Designing a minibinder against ArsD

The target is the arsenical resistance operon trans-acting repressor ArsD, from Bacillales.

Target sequence: MRKIEIFDPAMCCPTGICGPSIDPELIRISIAVNNLKNKGIDIVRYNLGNEPDAFVANEIIRKLLTEKGPDVLPVVLVDGEVIKEKGYPTNAELAELTGMTEEELSQKPKVRLSLNVKK

Starting binder: SNKKKEKLLELLEIFANQARKNKGNKDKKRRIKEIMRMIYRFFARQGLADDFTEKDFEEFLKELD

Computed backbone of the complex, before any changes:
Amino acid sequence: MRKIEIFDPAMCCPTGICGPSIDPELIRISIAVNNLKNKGIDIVRYNLGNEPDAFVANEIIRKLLTEKGPDVLPVVLVDGEVIKEKGYPTNAELAELTGMTEEELSQKPKVRLSLNVKK
Amino acid sequence: SNKKKEKLLELLEIFANQARKNKGNKDKKRRIKEIMRMIYRFFARQGLADDFTEKDFEEFLKELD
């Protein structure tokens, strides 16, 4: 089973929705990662502002930060190998890595009419 | 927690060296310092900054100019 690790830059909100700003790329990757997790794919994101120690614990990430600085982020690893720097994987790339379709990766969460409205 | 403190200090040192390498780029240096402040605040929230005050940290950041 492949492990996908995404090392995010420092940001206040990894979901892409942070105050008045909306970043469509961060929204896309958040949806894709959520869909992958729901299918049991081993995928994890680390945020430099929330999990900074992970960025030195991974020797490949530590070396990249040492050589290139924080502008190298985001960095994507698959089974410990760098597949992308300065960008998130596209849904096409994630589909190739995981066997999910792009349609499955882009499926937004449904509005749950049964939320706390009944309670 | 001593291992976590060591990693956080190491990360701050990595970014300090990156700031020193970028003396001619004020915007990049400013962005690196903001990242270092976020790391310090995480450090302080974890209770790992008892011997390294925010004043000491800001003086350290000034040395990177």
């Amino acid at each position: 089973m492949r492990k996908i690790e995404i090392f995010d830059p420092a940001m206040c909100c990894p979901t892409g929705i942070c105050g008045p700003s909306i970043d469509p790329e961060l929204i896309r990757i958040s949806i894709a990662v959520n869909n992958l997790k729901n299918k049991g794919i081993d995928i994890v994101r680390y945020n430099l502002g929330n999990e900074p120690d992970a960025f030195v614990a991974n020797e490949i990430i530590r070396k990249l930060l040492t050589e290139k600085g924080p502008d190298v982020l985001p960095v994507v690893l698959v089974d410990g190998e760098v597949i992308k720097e300065k960008g998130y994987p596209t849904n096409a790339e994630l589909a190739e890595l995981t066997g999910m379709t792009e349609e499955e990766l882009s499926q937004k969460p449904k509005v749950r009419l049964s939320l706390n409205v009944k309670k | 927690s001593n291992k976590k403190k060591e990693k956080l200090l190491e990360l701050l040192e990595i970014f300090a060296n990156q700031a020193r390498k970028n003396k001619g780029n004020k915007d990049k240096k400013r962005r690196i310092k903001e990242i270092m402040r976020m790391i310090y605040r995480f450090f302080a929230r974890q209770g790992l900054a008892d011997d390294f005050t925010e004043k000491d940290f800001e003086e350290f950041l000034k040395e990177l100019d």

All structures and effects on binding described here are computed predictions, and none has been tested experimentally.

The first variant changed the binder's lysine 7 to glutamine, and predicted affinity was much lower than for the starting design. In helix 1, Lys7 had rested against the target's Asp53 and Val56, whereas glutamine kept only Val56. Removing a positive charge beside an aspartate may have been the cost. The starting design remained the baseline.

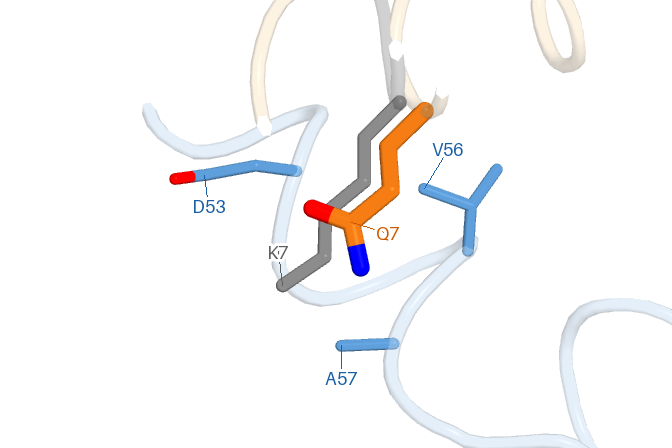
Lysine 7 to glutamine, with the old side chain in gray, the new one in orange and the target's Asp53, Val56 and Ala57 in blue. The close-ups each come from a single predicted structure, whose polar contacts are dashed; some don't hold up in repeat predictions, and the text doesn't count them.

Mutating phenylalanine 60 to leucine, in binder helix 3, gave a variant that outperformed the baseline in silico and replaced it. Neither side chain had a lasting contact with ArsD. The binder's Lys7 did gain a contact with target Ala57, so the effect may have been indirect, perhaps through how the helices settled together.

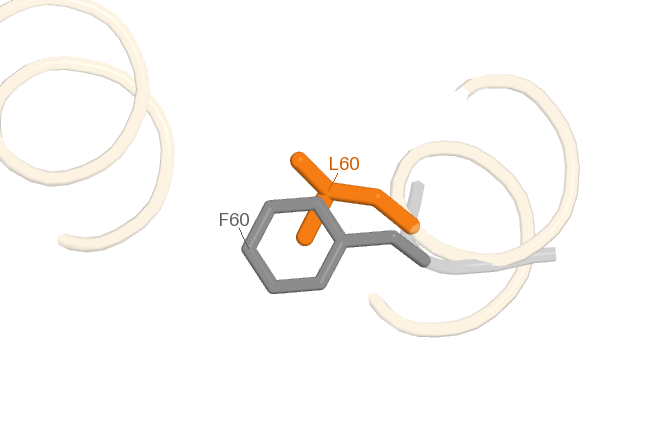
Phenylalanine 60 to leucine, with no target residue near enough to be drawn.

On that new baseline, isoleucine 14 to glutamine had a strongly negative predicted effect. Ile14, in helix 1, had lain against the target's Leu65, and the variant could not be placed reliably on ArsD. A polar amide was probably a poor partner for that leucine.

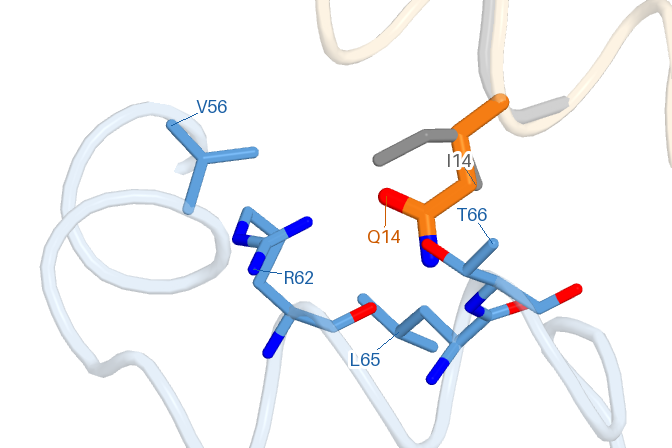
Isoleucine 14 to glutamine, overlaid on the baseline pose beside target Val56, Arg62, Leu65 and Thr66.

The next variant combined lysine 7 to alanine, lysine 21 to leucine and arginine 31 to lysine, and was expected to be a much weaker binder. Ala7 touched target Pro52 and Asp53 but missed Val56 and Ala57, and position 21 lost a marginal contact with target Thr66. In helix 2, Lys31 did not reproduce the arginine's salt bridge to target Asp71, despite having the same charge. Any of these losses could have contributed.

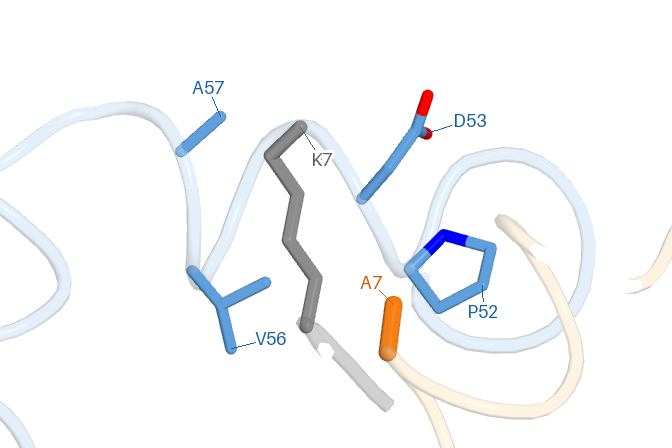
Lysine 7 to alanine, near target Pro52, Asp53, Val56 and Ala57.

Lysine 7 to proline with isoleucine 35 to phenylalanine underperformed badly in silico. Ile35, in helix 2, had sat against the target's Leu48 and Pro70, and the variant had no well-defined binding mode. Proline may have disrupted helix 1, or the aromatic ring may have been too bulky for the isoleucine's place.

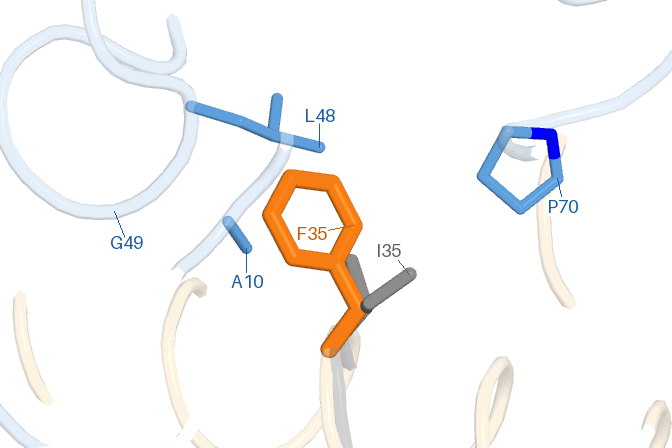
Isoleucine 35 to phenylalanine, overlaid on the baseline pose with target Ala10, Leu48, Gly49 and Pro70.

With leucine 8 to aspartate, isoleucine 39 to valine and arginine 45 to valine, predicted affinity was far lower. Asp8 gave up the leucine's contacts with target Pro52 and Asp53, Val39 still reached Pro52, and Val45 lost only a glancing touch on target Gly49. A new negative charge near Asp53 was the likeliest problem, though that mutation was not tested alone.

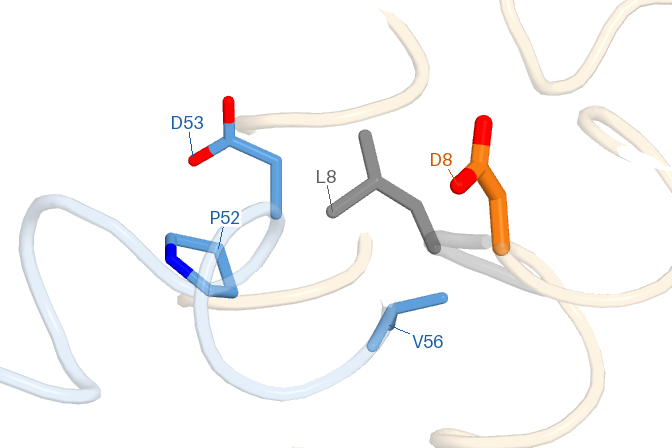
Leucine 8 to aspartate, beside target Pro52, Asp53 and Val56.

Pairing lysine 7 to leucine with lysine 55 to glutamate had a negative predicted effect. Leu7 preserved the contacts with target Asp53, Val56 and Ala57, and position 55 in helix 3 stayed off the interface, so contacts did not explain the result. Both mutations removed positive charge, which may have mattered near an acidic part of the target.

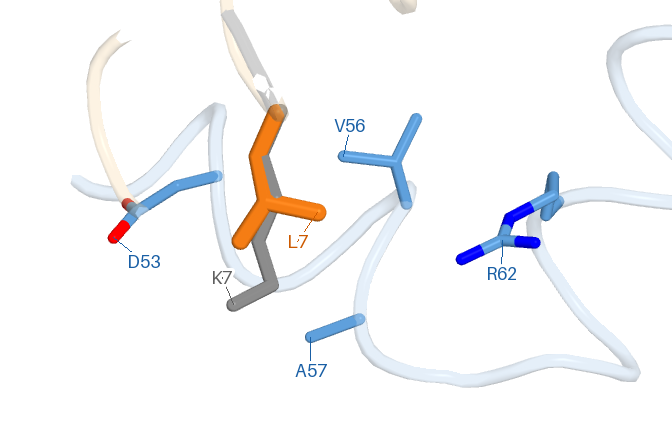
Lysine 7 to leucine, with target Asp53, Val56, Ala57 and Arg62.

A variant carrying glutamate 10 to aspartate, leucine 11 to methionine and lysine 28 to methionine was expected to bind far more weakly. In the baseline, Glu10 and Lys28 formed salt bridges to target Arg62 and Asp71 respectively, while Leu11 nestled against target Pro52 and Val56. With all three altered, no dependable complex emerged, and their separate effects could not be told apart.

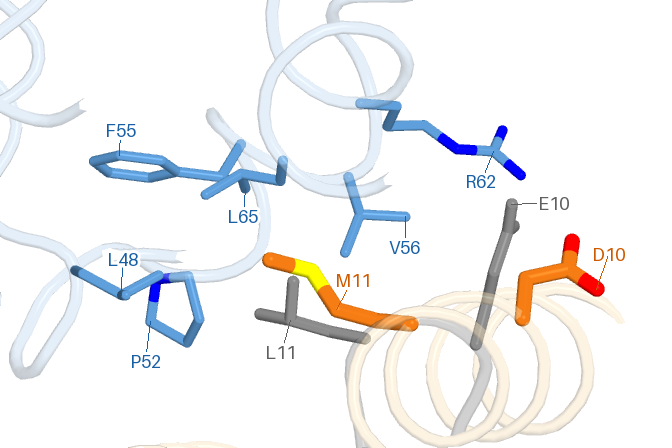
Leucine 11 to methionine and glutamate 10 to aspartate, with target residues including Pro52, Val56 and Arg62.

Lysine 7 to leucine, glutamine 18 to tryptophan and isoleucine 39 to valine together underperformed by a wide margin in silico. Gln18, in helix 1, had hydrogen bonded to the backbone of target Thr66 and touched Gly69. Trp18 kept both, added a bond to the backbone of target Leu65 and spread over Lys68 and Pro70. Val39 stayed on target Pro52, but Leu7 held only Val56. The wider footprint at position 18 was not enough to carry this combination.

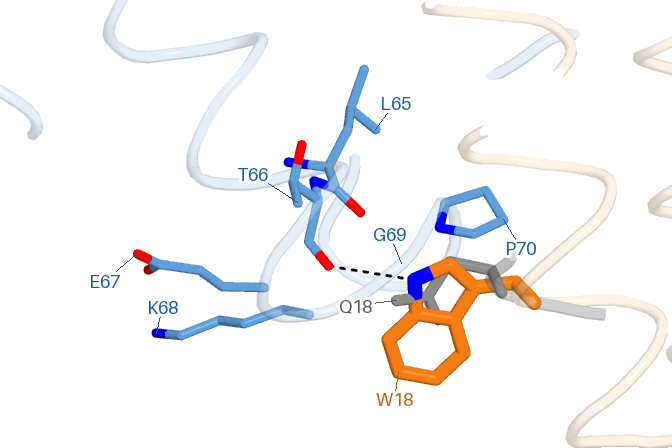
Glutamine 18 to tryptophan, against the target stretch from Leu65 to Pro70.

For phenylalanine 15 to leucine plus glutamine 18 to tyrosine, the predicted effect was large and negative. Phe15, in helix 1, had spanned the target's Leu48, Leu65 and Pro70, and the smaller leucine reached only Pro70. Tyr18 lay along target Lys68, Gly69 and Pro70 without the backbone hydrogen bond to Thr66. An underfilled hydrophobic patch and the missing bond were both plausible causes.

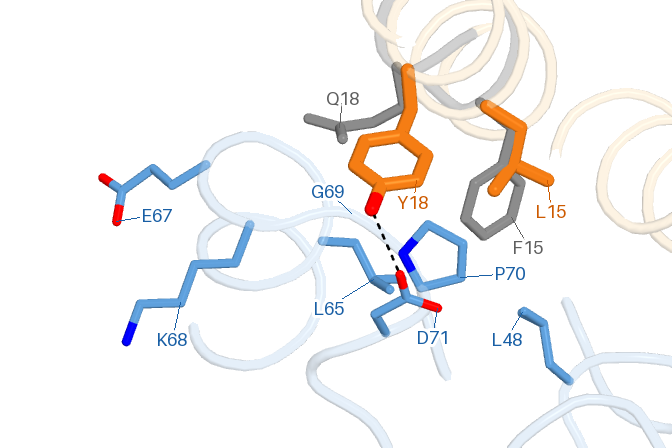
Glutamine 18 to tyrosine and phenylalanine 15 to leucine, with target residues including Leu48, Leu65, Gly69 and Pro70.

Changing isoleucine 14 to threonine and glutamine 18 to glutamate lowered predicted affinity sharply, and the binder's position on ArsD became uncertain. Threonine offered less nonpolar surface to target Leu65, and a charged glutamate side chain could not donate a hydrogen bond to a backbone carbonyl. Either might have accounted for the drop.

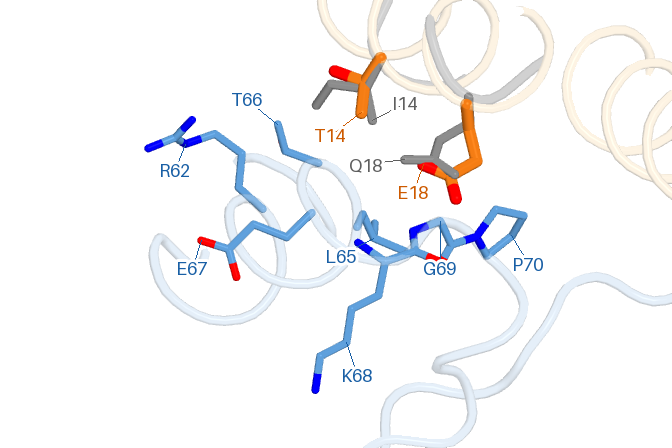
Glutamine 18 to glutamate and isoleucine 14 to threonine, overlaid on the baseline pose near target Arg62 and Leu65 through Pro70.

Leucine 11 to lysine with glutamine 18 to isoleucine was expected to make a much weaker binder. The modeled binder sat differently, with Lys11 leaving target Pro52 and Val56 for Pro70 and a salt bridge to Asp71, and Ile18 meeting target Gly49. The shift suggested that the original site of Leu11 could not easily accommodate a charge.

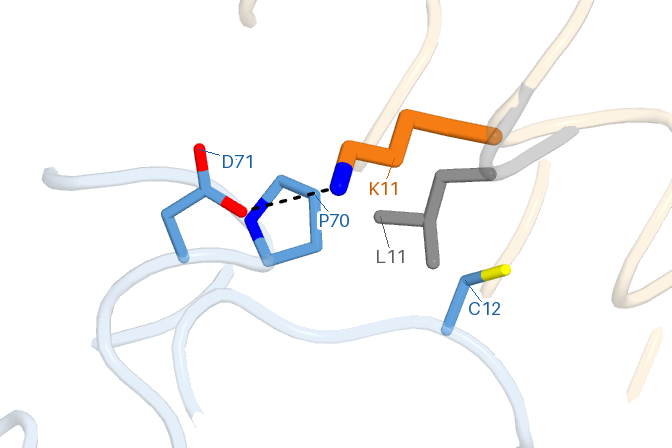
Leucine 11 to lysine, with the earlier binder overlaid on the new pose near target Cys12, Pro70 and Asp71.

Lysine 23 to arginine with isoleucine 39 to valine gave higher predicted affinity, and both mutations joined Leu60 in the baseline. Position 23, in a binder loop, had no persistent target contact before or after, and Val39 in helix 2 met target Pro52 as isoleucine had. The contacts offered no explanation, and neither mutation could be credited alone.

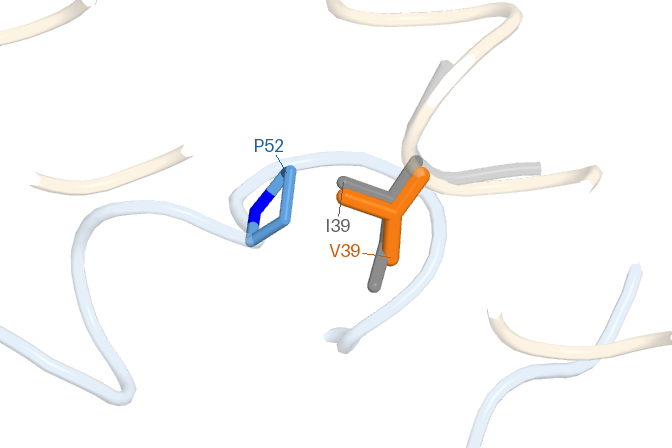
Isoleucine 39 to valine, next to target Pro52.

Against this baseline, leucine 8 to glycine with leucine 11 to phenylalanine greatly underperformed in silico. Phe11 reached target Leu48, Phe55, Val56 and Leu65 but left Pro52. Gly8 lost its hold on target Pro52 and Asp53, and the binder's Lys4 and Lys7 also came away from Asp53. The ring may have displaced helix 1, or glycine may have loosened it.

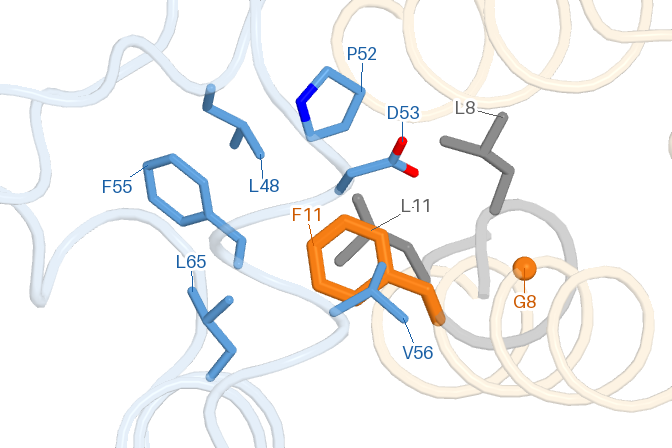
Leucine 11 to phenylalanine and leucine 8 to glycine, with target Leu48, Pro52, Asp53, Phe55, Val56 and Leu65.

Leucine 11 to methionine, made alone, had a strongly negative predicted effect. Without leucine against target Pro52 and Val56, no convincing bound arrangement was found. Since methionine is also hydrophobic, the site appeared to depend on leucine's branched shape.

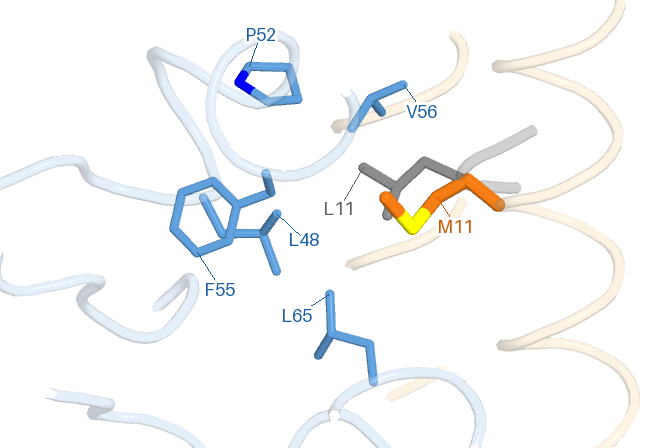
Leucine 11 to methionine, among target Leu48, Pro52, Phe55, Val56 and Leu65.

When glutamine 18 to tryptophan was tried by itself, predicted affinity was much lower. Trp18 again bonded to the backbone of target Leu65 and Thr66 and covered Lys68, Gly69 and Pro70. Toward the start of the helix, the binder's Lys4 formed a salt bridge with target Asp53, while Lys7 and Leu8 lost that residue and Lys7 also lost target Ala57. The bulky ring may have altered how the whole helix sat.

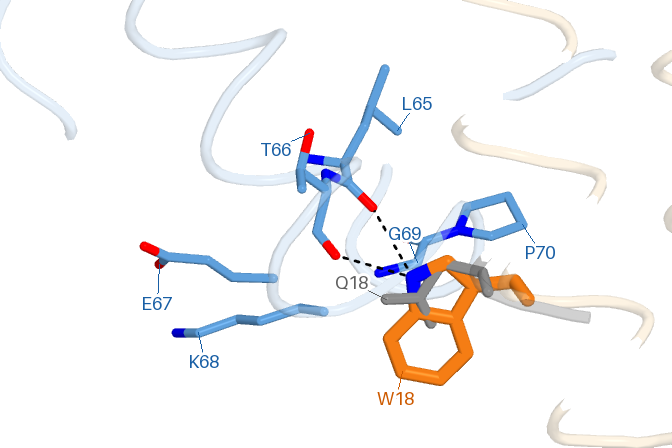
Glutamine 18 to tryptophan, beside target Leu65 through Pro70.

Combining lysine 4 to leucine, glutamine 18 to tryptophan and phenylalanine 52 to arginine gave a variant that outperformed the baseline in silico and was kept. Trp18 made the same contacts as before and added target Glu67. Leu4, in helix 1, lay against target Asp53, and the binder's Arg52 in helix 3 stayed clear of ArsD, like the phenylalanine it replaced. Binder Leu8 gained target Val56, and Lys28 formed a salt bridge to target Asp71. Lys7 and Leu8 lost the same contacts as with tryptophan alone, so those losses could not by themselves explain the earlier drop. Leu4, Arg52 or both apparently provided a setting that suited Trp18.

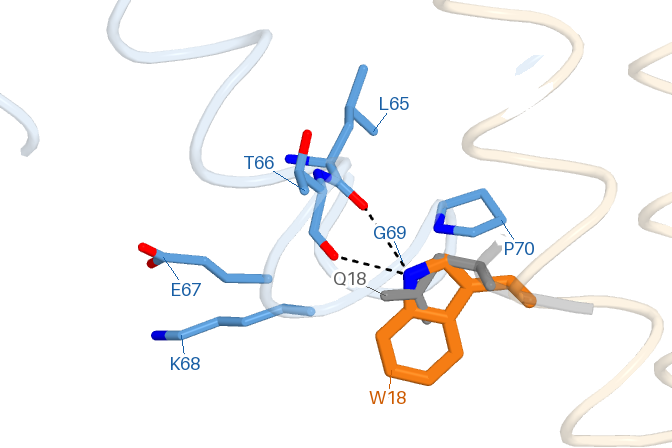
Glutamine 18 to tryptophan, with target Leu65, Thr66, Glu67, Lys68, Gly69 and Pro70.

That variant was the best overall. It carried Leu4, Trp18, Arg23, Val39, Arg52 and Leu60, had a confidently modeled interface, and was expected to be a far stronger binder than the starting design.

Final binder: SNKLKEKLLELLEIFANWARKNRGNKDKKRRIKEIMRMVYRFFARQGLADDRTEKDFEELLKELD

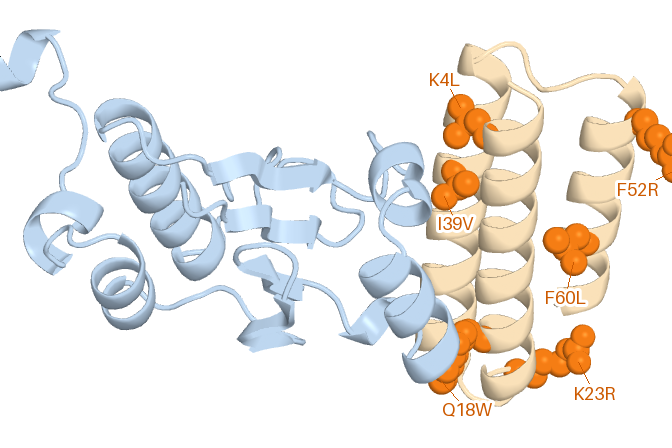
The final complex, with ArsD in pale blue, the binder in pale orange and the side chains that differ from the start as orange spheres.

Overall, the predictions favored a closely fitted hydrophobic face across binder helices 1 and 2. That meant leucines at 8 and 11 over the target's Pro52 and Val56 patch, isoleucine at 14 near target Leu65 and Thr66, and phenylalanine at 15 spanning target Leu48, Leu65 and Pro70. From helix 2, Ile35 covered target Leu48 and Pro70, Met38 met target Ala10 and Gly49, and Val39 and Phe42 met target Pro52.

Around that face, they favored lysine at 7, Lys28 and Arg31 paired with target Asp71, and a side chain at 18 able to donate a hydrogen bond to the target backbone at Thr66. Glutamine served there, and tryptophan was favored only alongside Leu4 and Arg52. They disfavored variants with polar residues at 14, aspartate or glycine at 8, a smaller residue at 15, or any tested replacement for Lys7 or Leu11, although many of these were seen only in combination. Extra contacts at one position were not a dependable sign of higher predicted affinity.